Student: How does an antibody grip a surface where acidic side chains crowd around exposed aromatic rings? That is the problem posed by this site on the self-protective colicin-like immunity protein from Actinomycetes.

The target: MVLAEMLRPPLDEFLTGELDDSVCAQLLTAIEQLQTGRRYFTYNAFNVLLDAELDTATVEDEFDVDRQTTVALNEFRTLLRFLKGS

The starting Fv: VH: QVQLQQSGPRLVRPSQTLSLTCAISGDSDLDVRIFWSWIRQSPSRGLEWLGRTILEPGRSDDYAVSVKSRITVNPDTSRNQFTLQLNSVTPEDTALYYCARVRREPLSSKFAFDYWGQGTLVTVSS VL: QSALTQPASVSGSPGQSITISCTGTSSTIGGQKAISWYQQHPDKAPKVLLYEVSKRPSGVSSRFSGSKSGNTASLTISGLQAEDQADYHCSSFPRDKIYVFGGGTKLTVL

Tutor: It has to offset charge while covering nonpolar surface. All structures and binding effects here are model predictions, and experiments might disagree. Antibody residues carry HC or LC, for heavy or light chain, and the rest are the target's. Numbering is sequential along each chain. Each round builds on the baseline, the best design so far.

Student: What do HC F35H and LC R95M do?

Tutor: They make a poorer predicted binder. Originally, HC F35 in CDR-H1 rests on T42, while LC R95 in CDR-L3 pairs with D61 and leans on F63. Methionine cannot keep that salt bridge, but the variant has no reliable placement, so the cause is uncertain.

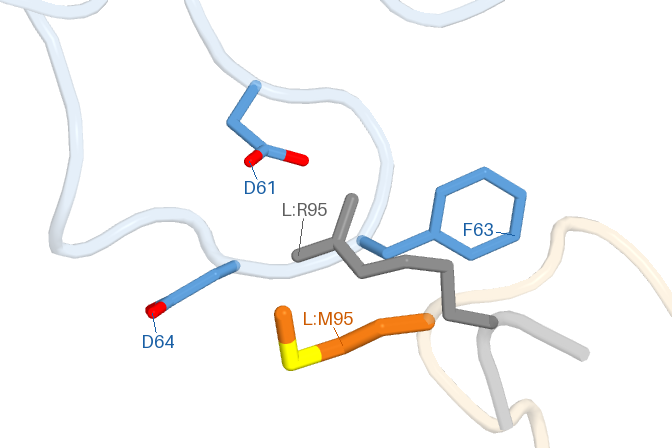
LC R95M, overlaid on the baseline pose near D61, F63 and D64, with the old side chain gray, the new orange and target residues blue. Each close-up shows one of several predicted models, with close polar atoms joined by dashes; some don't hold up in repeat predictions, and the text doesn't count them.

Student: And HC R59A, HC P106A and LC R95S?

Tutor: That round comes out far behind in the prediction, with no dependable structure. The arginines' salt bridges to D20 and D61 become impossible, and CDR-H3 loses the proline ring covering R38, Y40 and L49. Any of these losses could matter.

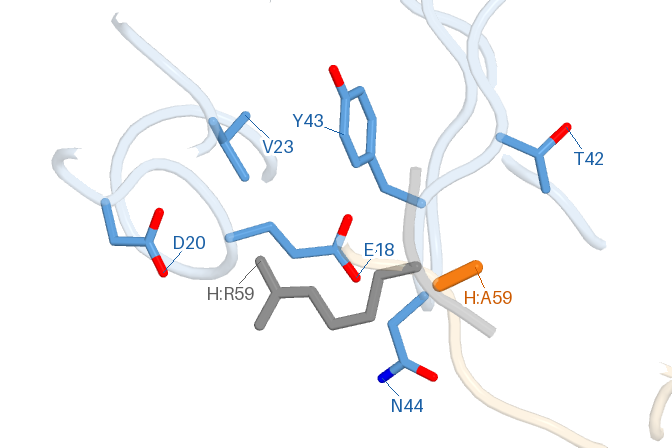
HC R59A near E18, D20, Y43 and N44.

Student: What about HC D61N, HC L107M and LC R95S?

Tutor: Binding is predicted to be weaker. In the baseline, HC D61 grazes N44 and HC L107 lies against E60. The new contacts are unclear, though removing LC R95's charge is again a suspect.

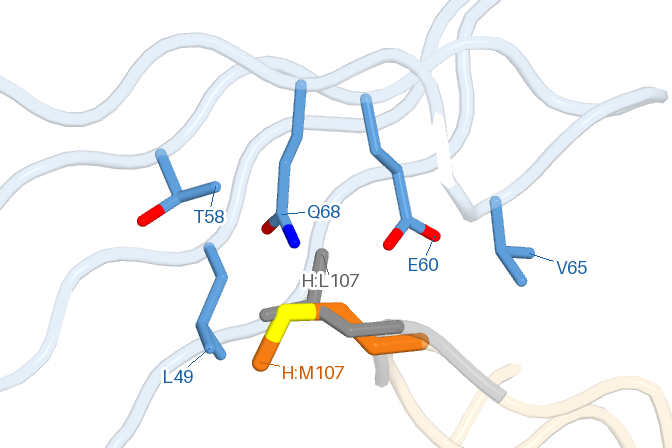
HC L107M near L49, T58, E60 and Q68.

Student: How do HC L30W, HC R33K and HC L107F fare?

Tutor: By the model, that variant is far less likely to bind. HC L30 starts without a steady partner, while HC R33 lies across Y40 and T42. Lysine might cover them less well, or the rings might crowd their loops, but no trustworthy pose settles it.

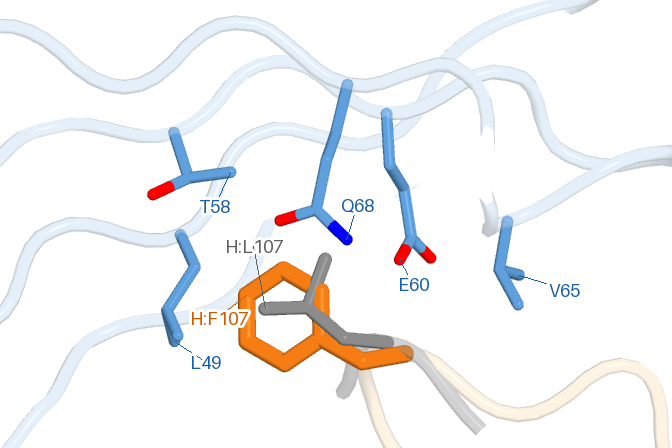
HC L107F beside L49, T58, E60 and Q68.

Student: Suppose we take HC F35Q, HC R59Y and HC P106Y?

Tutor: The set is computed to be strongly unfavorable, and its geometry is unresolved. Tyrosine cannot replace HC R59's charge beside D20, and the other mutations may disturb packing around T42 and Y40.

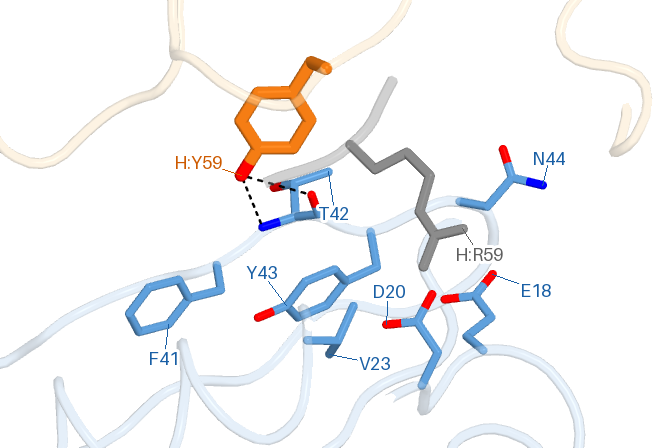
HC R59Y near E18, D20, T42 and Y43.

Student: What happens with HC L30F and HC D61N?

Tutor: They give a much poorer predicted binder, with no convincing placement. Neither original side chain makes much contact, so the contacts don't explain this.

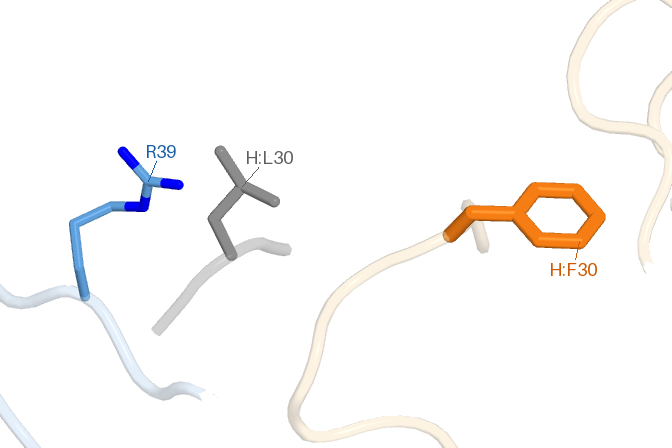
HC L30F, overlaid on the baseline pose near R39.

Student: And HC D31T, HC R104K and HC P106L?

Tutor: Predicted binding is much weaker. In the baseline, HC D31 pairs with R38, and HC R104 hydrogen-bonds to E62's backbone. Losing proline might also loosen CDR-H3, but the new arrangement is too uncertain to tell.

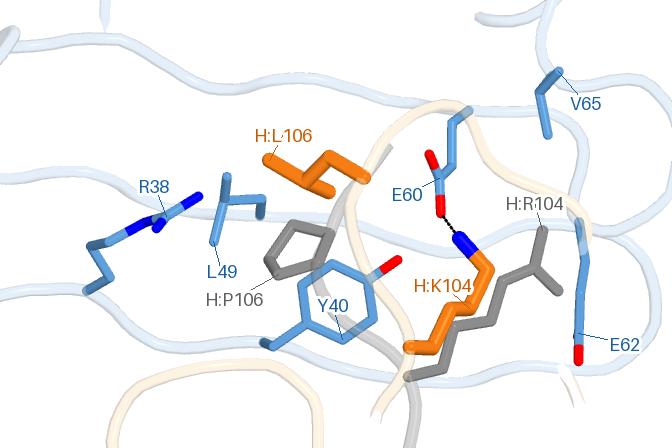
HC P106L and HC R104K near Y40, L49, E60 and E62.

Student: How about HC P106T with LC F93K?

Tutor: This pair falls far behind in the prediction and finds no clear pose. LC F93 normally sits against E62 and F63, so both mutations trade packing rings for polar groups, plausibly a poor match for the target's aromatics.

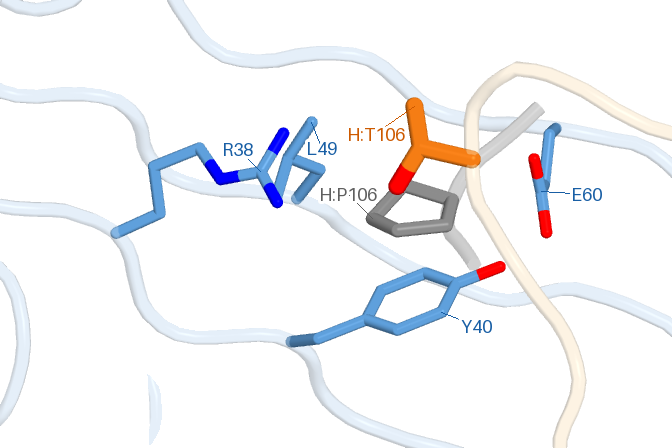
HC P106T, overlaid on the baseline pose near R38, Y40 and L49.

Student: What comes of HC D31S and HC L107F?

Tutor: The variant is predicted to bind much more tightly and becomes the baseline. HC F107 keeps the backbone hydrogen bond to E60, and its ring reaches L49, T58 and Q68. HC S31 gives up the R38 salt bridge. Elsewhere, HC R59 pairs with E18, HC F35 meets E62, and HC G58's backbone bonds to Q26. Broader packing probably helps, though the same phenylalanine appeared in a losing combination, so its companions matter.

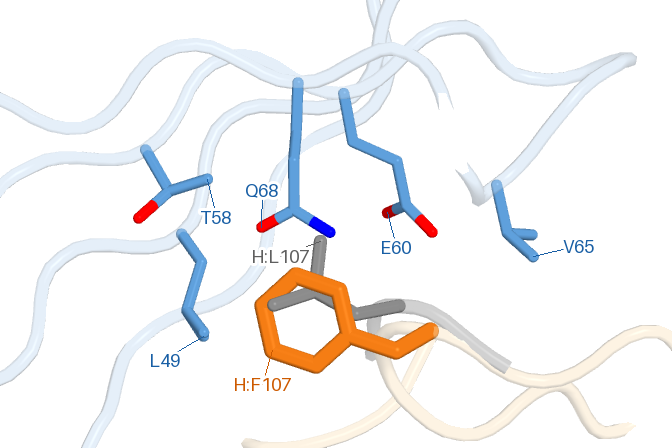
HC L107F among L49, T58, E60 and Q68.

Student: What do HC R104K and HC F111R do?

Tutor: They come out ahead in the prediction, and both CDR-H3 mutations carry forward. HC R104 by now bridges E60 and E62; lysine keeps E60 and a hydrogen bond to Y40. Where HC F111 only brushed E62, arginine makes a salt bridge and bonds to its backbone. Giving each glutamate its own cation may explain the gain.

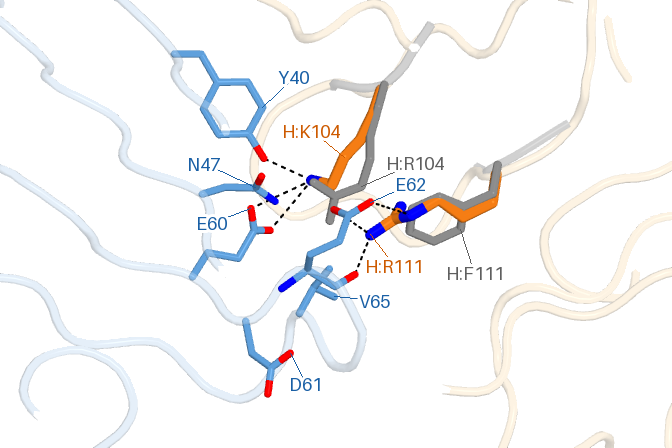
HC R104K and HC F111R near Y40, E60 and E62.

Student: And HC G58A, HC F107L and LC R95Y?

Tutor: That design is much less likely to bind, by the model. Alanine loses the Q26 bond, leucine no longer reaches L49, T58 or Q68, and tyrosine keeps F63 but drops D61. HC R52 also loses its salt bridge to E62. New contacts from LC K97 apparently cannot compensate.

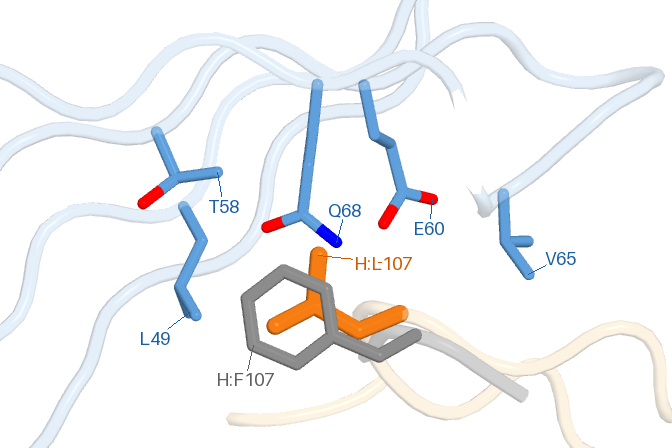
HC F107L near L49, T58, E60 and Q68.

Student: What about HC D61G, HC S108N and LC F93T?

Tutor: The round is computed to be highly unfavorable. HC G61 loses a backbone bond to N44 present in this baseline, and LC T93 leaves E62 and F63. HC 108 stays peripheral, so the other two are likelier culprits.

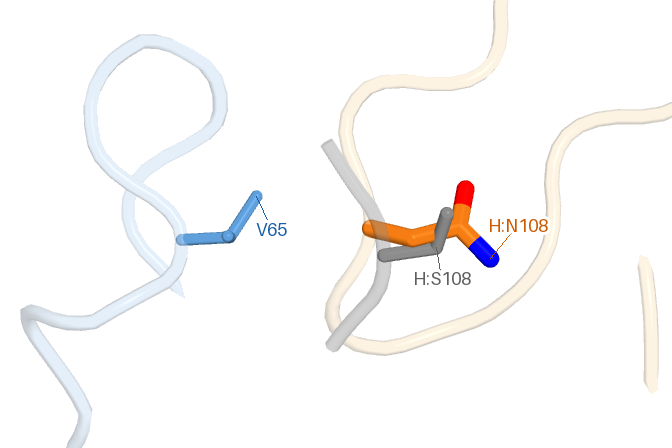
HC S108N beside V65.

Student: How do HC F35Y and HC P57E compare?

Tutor: Predicted binding is about the same, so the baseline stays. Tyrosine adds hydrogen bonds to T42 and N47, and glutamate pairs with R39, while HC R33 loses its T42 bond. New polar contacts may only repay the cost of shedding water.

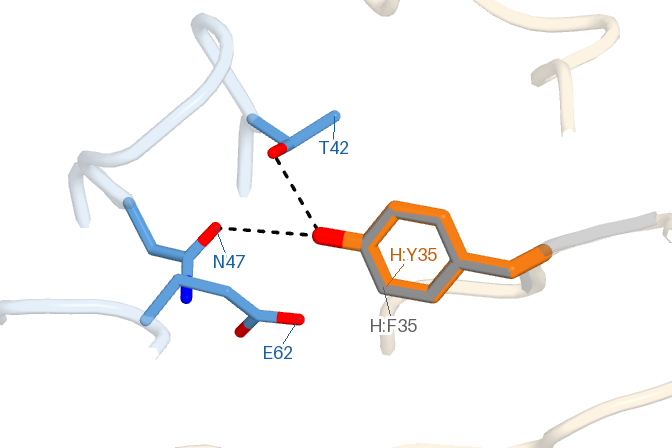
HC F35Y near T42, N47 and E62.

Student: And HC R33Q, HC P57G and LC I29V?

Tutor: Together they make a better predicted binder, the new baseline. Glutamine retains the Y40 and T42 packing and the T42 hydrogen bond, but drops the bond to Y40's backbone. Glycine in CDR-H2 trades contact with Q26 for a backbone-to-backbone bond with T42, perhaps helped by its flexibility and the amide hydrogen that proline lacks. HC R59 stops resting on Y43 and N44, and LC 29 has no steady contact either way.

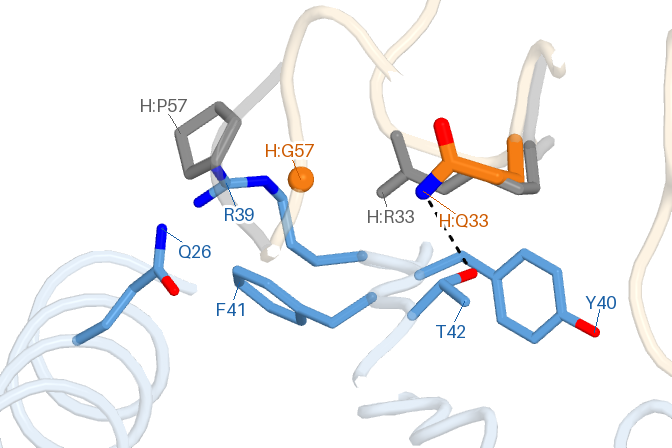
HC R33Q and HC P57G near Q26, Y40 and T42.

Student: What follows from HC S60A and HC S108T?

Tutor: The prediction is essentially level, and neither is kept. Before and after, HC 60 merely skims T42 and N44, and HC 108 skims E60 and V65, which may explain the tolerance.

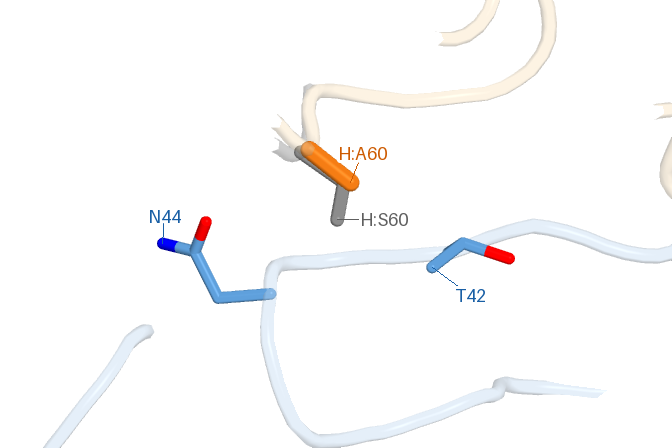
HC S60A near T42 and N44.

Student: And HC L30W with LC R95K?

Tutor: The pair is predicted to bind more weakly. Tryptophan repeats what leucine now does, touching R39 and bonding backbone to backbone with Y40. Lysine keeps F63 but loses D61, and HC R59 loses E18. Arginine's reach may matter at LC 95, beyond its charge.

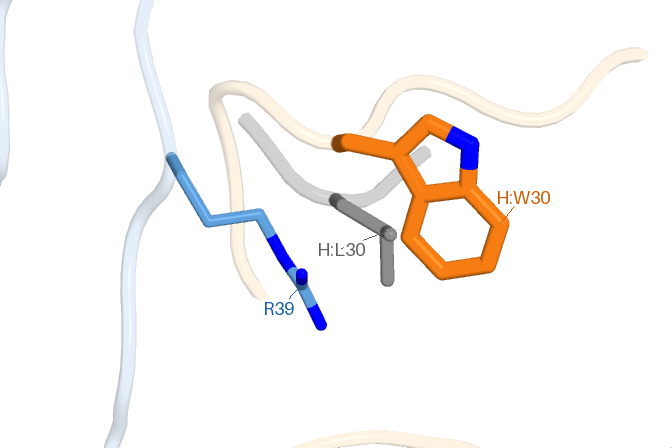
HC L30W beside R39.

Student: Which design leads overall?

Tutor: The one carrying HC D31S, HC R33Q, HC P57G, HC R104K, HC L107F, HC F111R and LC I29V, a far better predicted binder than the start.

Its sequence: VH: QVQLQQSGPRLVRPSQTLSLTCAISGDSDLSVQIFWSWIRQSPSRGLEWLGRTILEGGRSDDYAVSVKSRITVNPDTSRNQFTLQLNSVTPEDTALYYCARVRKEPFSSKRAFDYWGQGTLVTVSS VL: QSALTQPASVSGSPGQSITISCTGTSSTVGGQKAISWYQQHPDKAPKVLLYEVSKRPSGVSSRFSGSKSGNTASLTISGLQAEDQADYHCSSFPRDKIYVFGGGTKLTVL

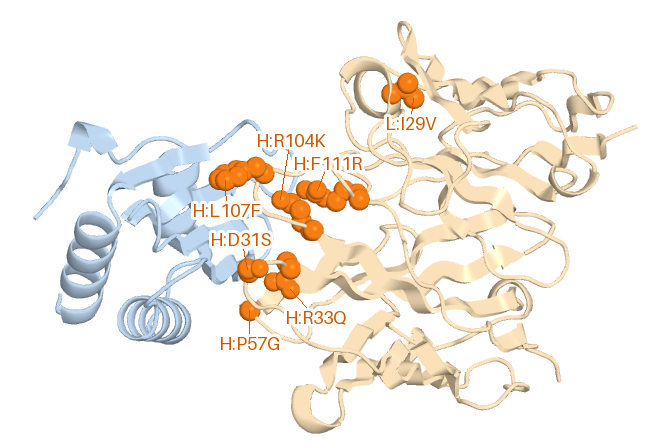
The final complex, with the target pale blue, the binder pale orange and side chains that differ from the start as orange spheres.

Student: So what does this target want?

Tutor: The predictions favor cations matched to its acids: HC R59 at E18 and D20, HC K104 at E60, HC R52 and HC R111 at E62, LC R95 at D61, and LC K33 at D66. They favor nonpolar cover too: HC P106 on Y40 and L49, aromatic HC F107 across L49, T58 and Q68, an aromatic HC 35 on T42, and LC F93 and LC I98 on F63. Around T42, they favor hydrogen bonds from HC Q33 and the backbone of a small HC G57.

They disfavor replacing HC R59, HC P106, LC F93 or LC R95, or putting a large ring at HC 30, since every such variant falls behind. These mutations always come in groups, so each position's share remains an inference.